# Minibinder variants against YtcD

The target is the putative HTH-type transcriptional regulator YtcD, from the Terrabacteria group.

Target sequence: MQDITFKEYQEQIRKVKIDKNCGAYKTLEIFQGKWNIRILFELIKYDCIRFGDLKKQVGEITNTMLTSTLRDLESKGLVNRIQFNEIPPHVEYSLSEAGKDLYPIFIEMMRWSNNHQ

Starting binder sequence: SPLSPREQVMQAIERFLDREHRRLNRLERRARRRLRAQGVTEDIDEAVERAMQEAYRQQAKRFVQFSGEGQDFLRQAENQ

Computed backbone of the complex, before any changes:
């Protein structure tokens, strides 16, 4: 990205068509939804995190919405739900290996954000 | 003390996500007001969610398309 101009980048994006049958569209489904990107980003910050702590970090999310979003990400193979056998038992969440492979996308966002404040 | 490069990167992502969250909240409030003015009362949360689907899609498209296509372009240039 640092080696190409914005105009060159715009021209490359315009050539890409996104429809339901292309791989880029299927990748977009991972990030679709009000909270998906934020939850994935928070999970990148921690090795494991409890539901209540994750909810606190995300902010303004309801229990119902956090639960449904985590189920969706788990069904897509991006999040692991880990139950710890203690008394009382507790549950933590982490990125799967497939989920961790999303981190380069977040790196490109950071380069873009830093370059124009 | 100055932030490490990793910390600077994480803060930049948080600023992006906070801006997107505020924009989506404004769009949701407008959609809810519009639907109520049209007489929708029962199942209004579901109707708002349906109305918001394109907004969520556009956020995801911008996020992935900008980053992913730039990476794909660079990968193609490096593999020759």
């Amino acid at each position: 990205m640092q080696d190409i101009t914005f105009k060159e980048y715009q021209e490359q994006i315009r050539k890409v068509k996104i429809d339901k049958n292309c791989g880029a569209y299927k990748t977009l489904e991972i990030f679709q939804g009000k909270w998906n990107i934020r939850i994935l980003f928070e999970l990148i910050k921690y090795d494991c995190i409890r539901f209540g702590d994750l909810k606190k970090q995300v902010g303004e999310i309801t229990n119902t919405m956090l639960t449904s979003t985590l189920r969706d990400l788990e069904s897509k193979g991006l999040v692991n739900r880990i139950q710890f056998n203690e008394i009382p038992p507790h549950v933590e969440y982490s990125l799967s290996e497939a989920g961790k492979d999303l981190y380069p996308i977040f790196i490109e966002m950071m380069r873009w954000s830093n370059n124009h404040q | 003390s100055p932030l490490s490069p990793r910390e600077q990167v994480m803060q930049a992502i948080e600023r992006f996500l906070d801006r997107e969250h505020r924009r989506l909240n404004r769009l949701e409030r407008r959609a809810r007001r519009r639907l109520r003015a049209q007489g929708v009362t029962e199942d209004i949360d579901e109707a708002v969610e349906r109305a918001m689907q394109e907004a969520y899609r556009q956020q995801a498209k911008r996020f992935v398309q900008f980053s992913g296509e730039g990476q794909d372009f660079l990968r193609q240039a490096e593999n020759q």

All structures and binding outcomes here are computed predictions, not measurements.

Round 1. When you put Q71A into the binder, predicted affinity for the target falls. Gln71, on the binder's second helix, only grazes target Pro104 and Glu108. With alanine there, the binder has no reliable placement on the target, a result that such light contacts do not explain. The starting design remains the running best.

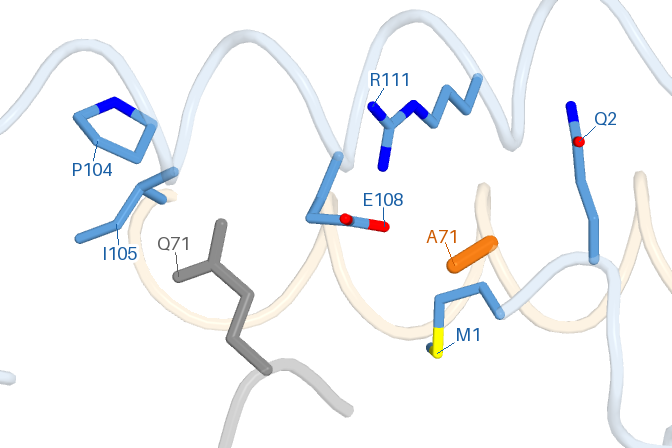
Q71A near target Pro104, Ile105 and Glu108, with the old side chain in gray, the new one in orange and target residues in blue. Each close-up shows one of several predicted models, with close polar atoms joined by dashes; the description keeps to bonds found in a majority of the models.

Round 2. The prediction for D72E, in summary, is a large improvement. Binder Asp72, on helix 2, has no lasting contact with the target, and glutamate, one methylene longer, just reaches target Tyr9. The binder shifts, and its Phe63 stops packing against target Ile105. The new placement may matter more than the faint new contact, but the cause is unclear. D72E is carried forward.

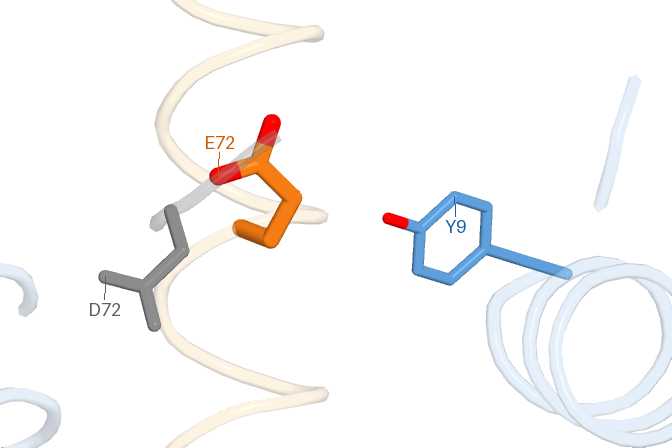
D72E beside target Tyr9.

Round 3. For binding to the target, K61E+Q71A is predicted to be beneficial. On helix 2, binder Lys61 rests against target Leu28, whereas Glu61 has no steady partner. Binder Gln71 lies against target Pro104, and the smaller Ala71 meets both Pro104 and Glu108. On helix 1, binder Arg6 gains hydrogen bonds to target Ser113 and the backbone of target Met109, and binder Val9 also picks up Met109. Q71A alone hurt in round 1, so either K61E supplies the gain or alanine suits the altered background. Both mutations join D72E in the running best.

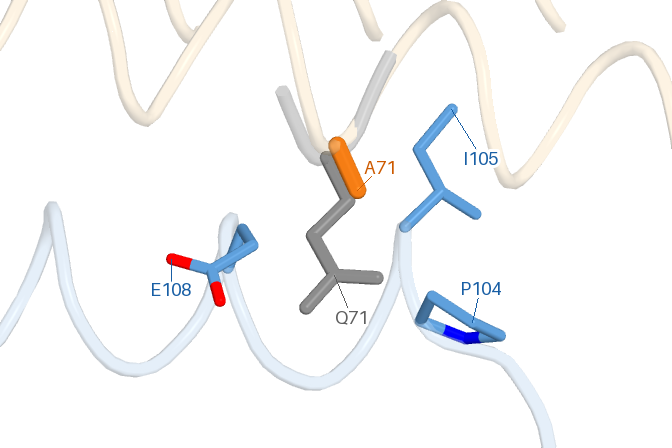
Q71A with target Pro104, Ile105 and Glu108.

Round 4. Variant E28W is modelled as a severely compromised binder. Binder Glu28, on helix 1, forms a salt bridge with Lys34 in a target loop. Tryptophan swaps the negative charge for a bulky ring, and no dependable complex emerges. The lysine probably favors an acidic partner here, and Glu28 stays.

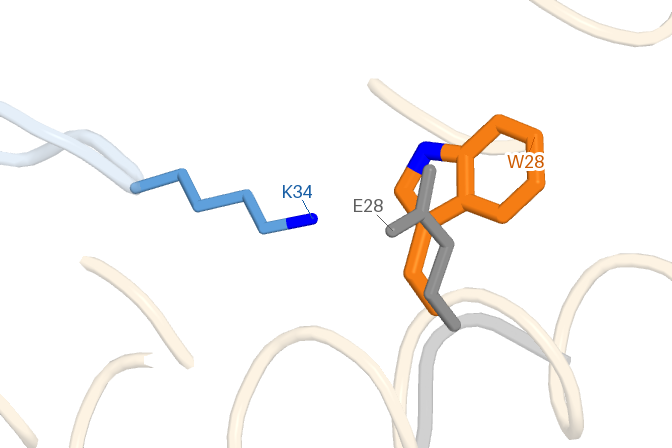
E28W next to target Lys34.

Round 5. For variant M10V+F63V, computed affinity is far lower than for the running best. Binder Met10, on helix 1, lies against target Lys45 and Met109, while binder Phe63, on helix 2, sits among target Ile37, Tyr103 and Phe106. The variant finds no settled position. Valine is probably too short to fill these spaces, and it is also a poorer helix former, but the loss cannot be assigned to either mutation alone. Neither is kept.

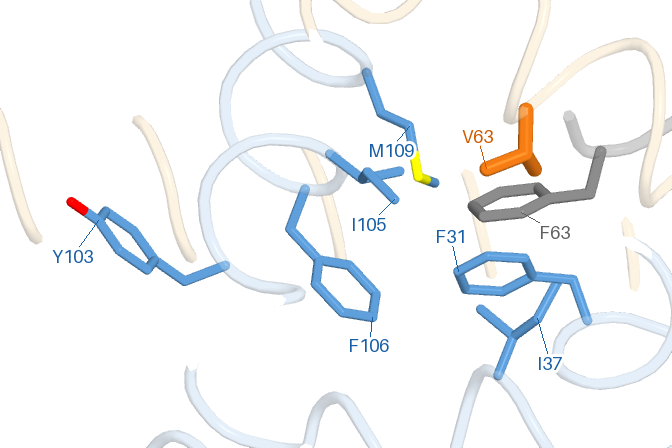
F63V among target Ile37, Tyr103, Ile105 and Phe106.

Round 6. The E61I+S67Q variant is expected to bind much more weakly than the running best. Binder Glu61 has no regular target contact, but Ser67, further along helix 2, nestles against target Ile105 and hydrogen bonds to its backbone. The variant's placement is too uncertain to show new contacts. Glutamine may be too long for that close approach, though replacing a charge with isoleucine at position 61 could also contribute. Both are dropped.

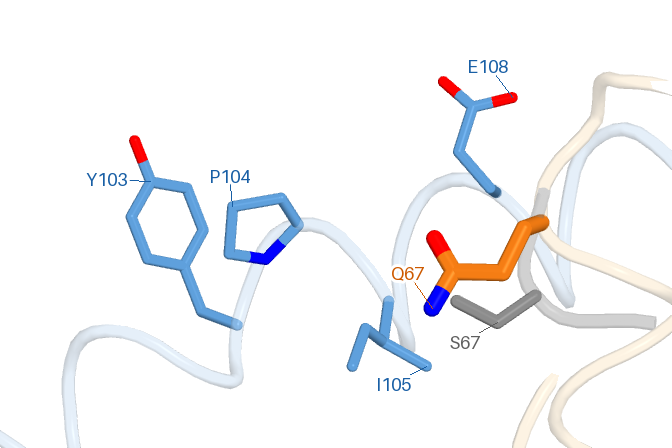
S67Q near target Tyr103, Pro104, Ile105 and Glu108.

Round 7. When you put Y56R+S67L into the binder, predicted affinity falls sharply. Binder Tyr56, on helix 2, lies along the target loop of Gln32, Gly33 and Lys34. Arginine would remove the ring and bring a positive charge near that lysine, while leucine lacks the hydroxyl that lets binder Ser67 hydrogen bond at target Ile105. No clear binding arrangement results, and either mutation could be responsible. The running best is unchanged.

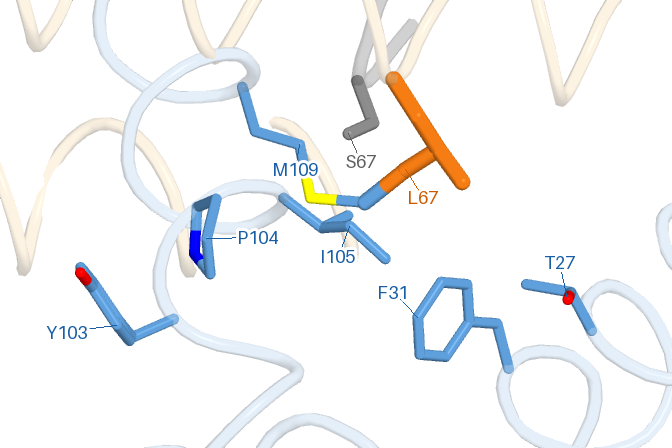
S67L with target Phe31, Tyr103, Ile105 and Met109.

Round 8. In summary, R57K is a large predicted setback. Binder Arg57, on helix 2, only brushes target Gln32, and lysine does the same with the same charge. The contacts do not account for the loss. Arg57 is retained.

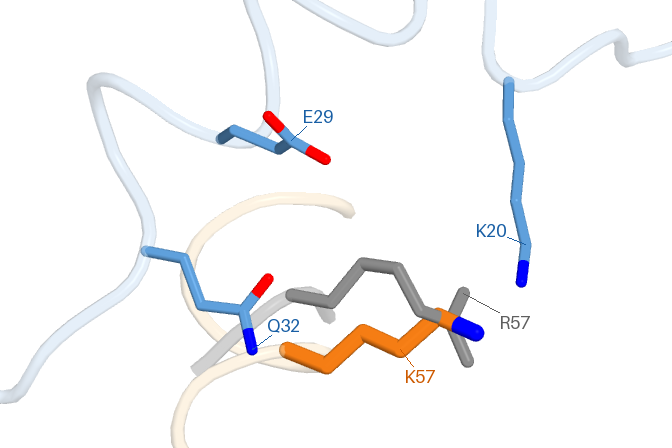
R57K near target Lys20, Glu29 and Gln32.

Round 9. For binding to the target, L24I is computed to be very harmful. Binder Leu24, on helix 1, presses against target Lys34, and the isoleucine variant cannot be placed with confidence. The two side chains are the same size, but isoleucine branches closer to the backbone, which may fit less well in the helix or against the lysine's carbon chain. Leu24 stays.

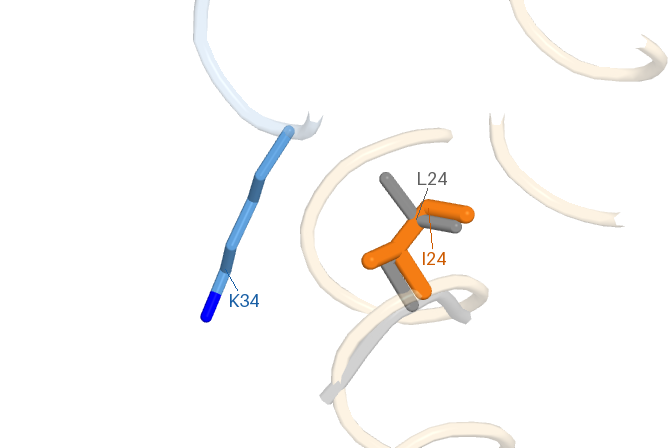
L24I beside target Lys34.

Round 10. Variant V9A+S67L behaves in the prediction as a much poorer binder. Binder Val9 touches target Ile105 and Met109, whereas Ala9 touches Met110. Binder Leu67 trades the serine's hydrogen bond at target Ile105 for packing against Phe106, Met109 and Met110. The whole binder moves, gaining contacts from its Glu28, Phe63 and Val64 to target Lys34, Phe31 and Leu28, respectively. Its Pro5 and Arg6, however, leave target Trp112, and Arg6 loses its bond to the Met109 backbone. The new packing apparently fails to make up for these losses, and the pair is discarded.

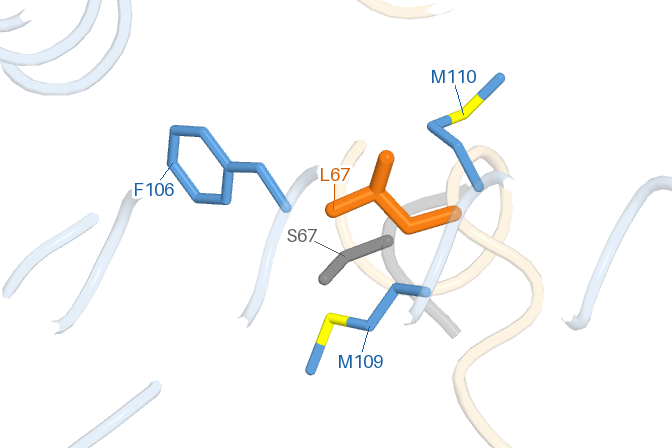
S67L with target Phe106, Met109 and Met110.

Round 11. Against the running best, variant E69K+A71L has far lower predicted affinity. On helix 2, binder Lys69 keeps the contact that Glu69 makes with target Phe6, and binder Leu71 adds target Ile105 to the alanine's partners, Pro104 and Glu108. The binder repositions and its Gln53 gains a hydrogen bond to target Gln32, but its Arg6 loses the bonds to target Met109 and Ser113, and its Val9 leaves Ile105. Either the extra bulk or the reversed charge may disturb the fit. Neither mutation is adopted.

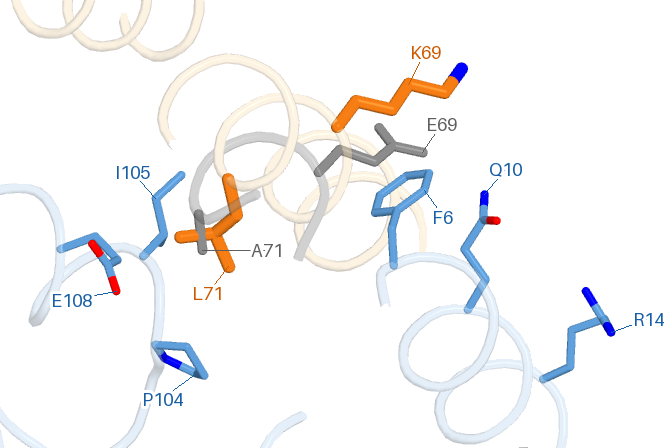
E69K+A71L with target Phe6, Pro104, Ile105 and Glu108.

Round 12. The V9S+E72D variant is expected to show far weaker binding than the running best. Serine puts a polar group where binder Val9 meets the nonpolar target Ile105 and Met109. Binder Glu72 has no persistent contact in the running best, yet E72D undoes the favorable mutation of round 2. The variant has no well-defined pose, and both mutations plausibly contribute. Val9 and Glu72 remain.

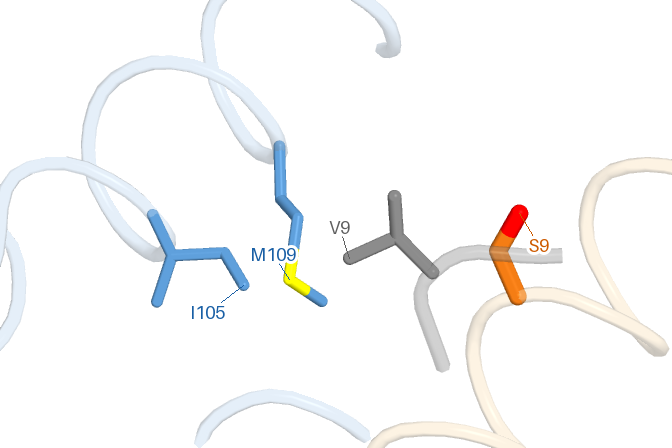
V9S near target Ile105 and Met109.

Round 13. When you put R57T into the binder, computed affinity drops steeply. Binder Arg57 has only its glancing contact with target Gln32, but with threonine the complex becomes uncertain. Threonine is neutral and less suited to helices, although neither point covers the loss with lysine in round 8. Something specific to arginine seems to matter that the contacts do not reveal, and Arg57 stays.

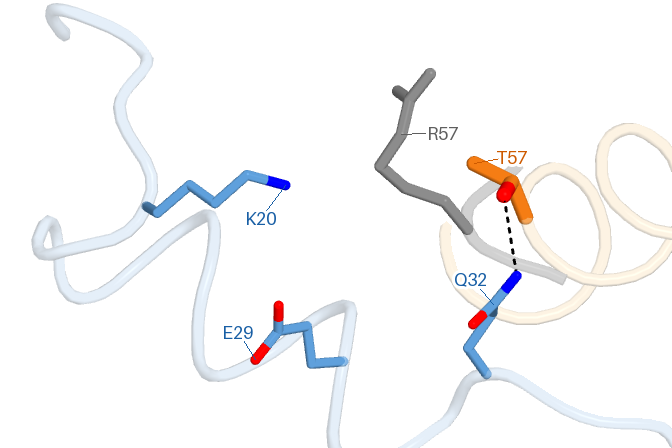
R57T with target Lys20, Glu29 and Gln32.

Round 14. The prediction for A60I+E78D amounts to a major setback. On helix 2, binder Ala60 lightly touches target Gln32 and Ile37, while binder Glu78 leans on target Trp112 and hydrogen bonds to Asn115 and His116. The variant yields no trustworthy placement. Isoleucine may crowd a space that suits alanine, or aspartate may be too short to keep the hydrogen bonds. The two effects are not separated, and both mutations are set aside.

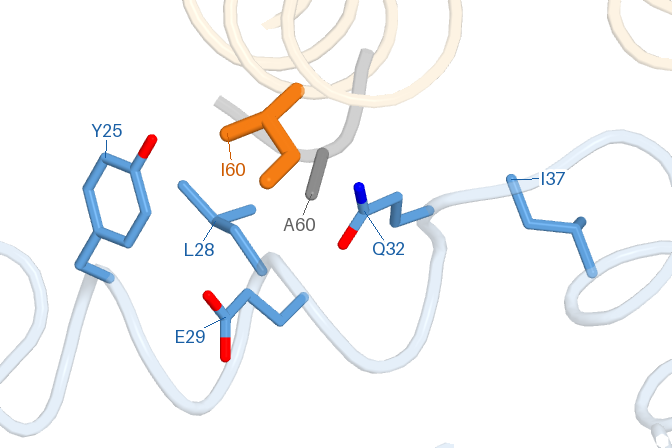
A60I near target Leu28, Gln32 and Ile37.

Round 15. For binding to the target, E14H is predicted to be highly damaging. Binder Glu14, on helix 1, forms salt bridges with target Arg38 and Lys45 and rests on Phe41, though it also lies near the like charge of target Glu42. With histidine, the binder's position is unresolved. Losing the salt bridges probably costs more than is saved by relieving that repulsion. Glu14 is kept.

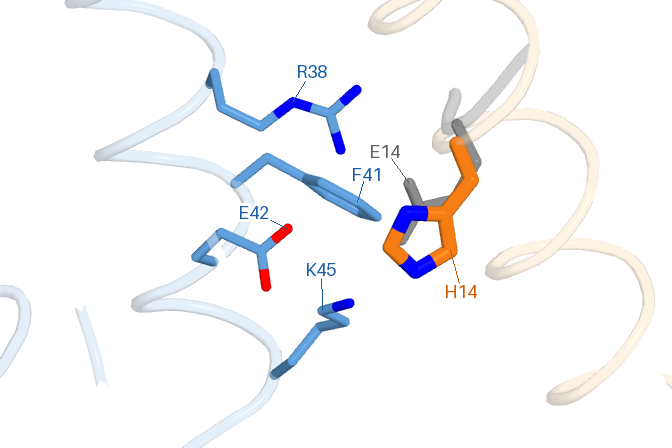
E14H among target Arg38, Phe41, Glu42 and Lys45.

Round 16. Variant R6T+L24Q is modelled as a greatly weakened binder. Binder Arg6 stretches along target Met109 and Trp112 and hydrogen bonds to Ser113 and the Met109 backbone, a reach that threonine is unlikely to match. Glutamine, meanwhile, replaces the nonpolar surface that binder Leu24 offers target Lys34. No convincing complex forms, and the share of each mutation is unknown. The running best stands.

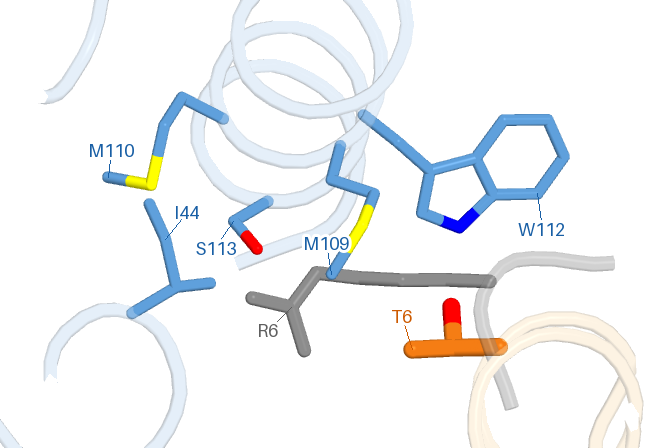
R6T with target Met109, Trp112 and Ser113.

Round 17. For variant E72N+R75K, predicted affinity is much lower than for the running best. Binder Arg75, late in helix 2, lies against target Glu108 and forms a salt bridge with it, while binder Glu72 has no fixed partner. The variant cannot be positioned reliably. Lysine keeps the charge but lacks arginine's flat guanidinium group, which may matter for pairing with glutamate. Position 72 proved sensitive in round 2, however, so either mutation could be at fault. Neither is carried forward.

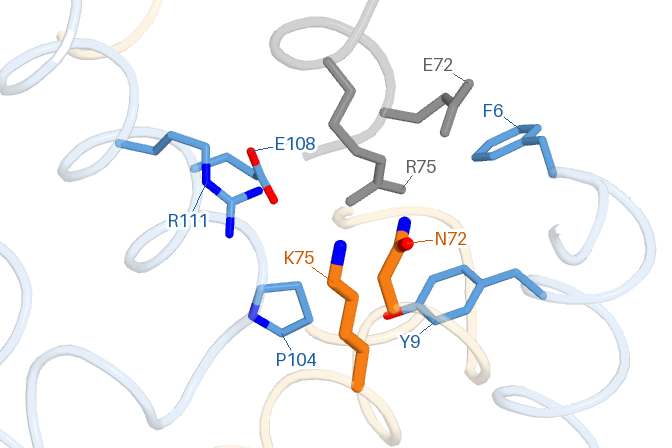
E72N+R75K near target Phe6, Tyr9, Glu108 and Arg111.

Round 18. The L17E variant is expected to bind far less tightly than the running best. Binder Leu17, on helix 1, fits against target Ile37, Arg38 and Phe41, and the glutamate variant has no assured pose. Although glutamate could in principle pair with Arg38, placing a charge against isoleucine and phenylalanine probably costs more than that would return. Leu17 is retained.

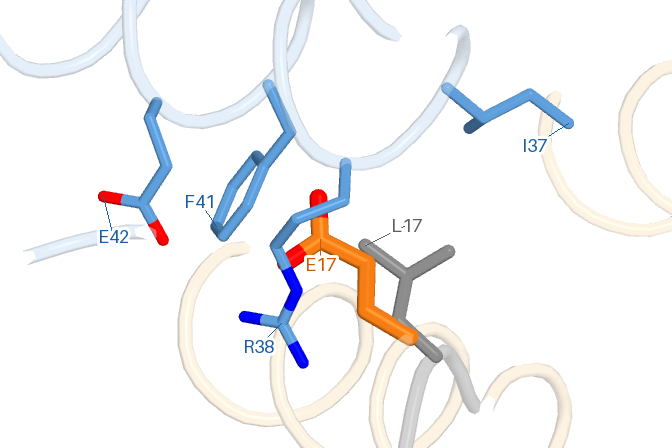
L17E among target Ile37, Arg38, Phe41 and Glu42.

Round 19. When you put G68L into the binder, modelled affinity falls a long way. Neither Gly68 nor Leu68, on binder helix 2, holds a steady contact with the target. The binder nevertheless shifts: its Gln53 gains a hydrogen bond to target Gln32, its Pro5 leaves target Trp112, and its Arg6 loses the bonds to target Met109 and Ser113. The effect looks indirect, with the start of helix 1 loosening much as in rounds 10 and 11. Gly68 stays.

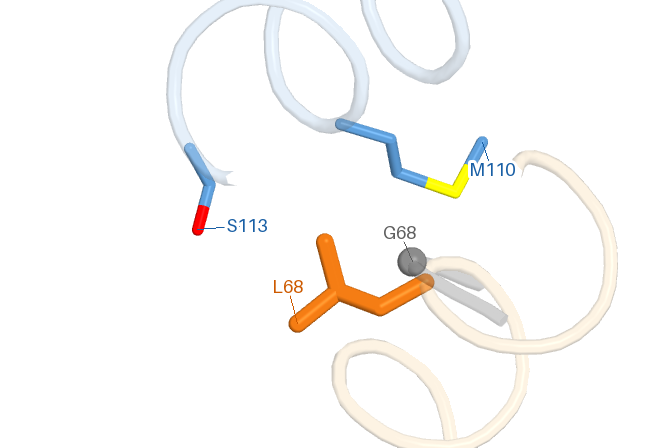
G68L with target Met110 and Ser113.

The best design overall is the round 3 variant, K61E+Q71A+D72E relative to the start. It is predicted to bind far better than the starting design, and its interface is modelled with confidence.

Final binder sequence: SPLSPREQVMQAIERFLDREHRRLNRLERRARRRLRAQGVTEDIDEAVERAMQEAYRQQAERFVQFSGEGAEFLRQAENQ

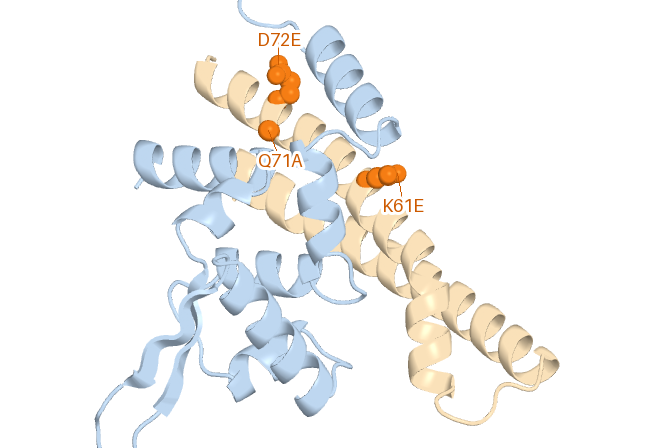
The whole final complex, with the target in pale blue, the binder in pale orange and the side chains that differ from the start as orange spheres.

Against YtcD, the predictions favor two binder helices that cover a nonpolar surface formed by target Ile37, Phe41, Ile105, Phe106 and Met109. Binder Val9, Met10, Ile13, Leu17, Phe63 and Phe66 supply that packing. The evidence for a hydrophobic side chain is clearest at position 17, since positions 9, 10 and 63 change only in pairs and positions 13 and 66 are untested.

Around this core, the predictions favor complementary charges: binder Glu14 and Asp18 at target Arg38, Glu14 also at target Lys45, binder Glu28 at target Lys34, and binder Arg75 at target Glu108. Binder Leu24 and Tyr56 give Lys34 an aliphatic and an aromatic surface to lie against. Long polar side chains, binder Arg6 and Glu78, hold the region around target Trp112, while the small Ser67 and Ala71 sit close to target Ile105 and Pro104. Binder Glu72, Arg57 and Gly68 are also preferred over the alternatives tried, for reasons their own contacts leave open.

The predictions disfavor removing the acidic side chains at binder positions 14 and 28, putting a charge into the nonpolar core, and adding bulk to helix 2 in variants where Arg6 loses its hydrogen bonds. They also argue against assuming that a conservative mutation is safe, as L24I and R57K each carry a large computed penalty.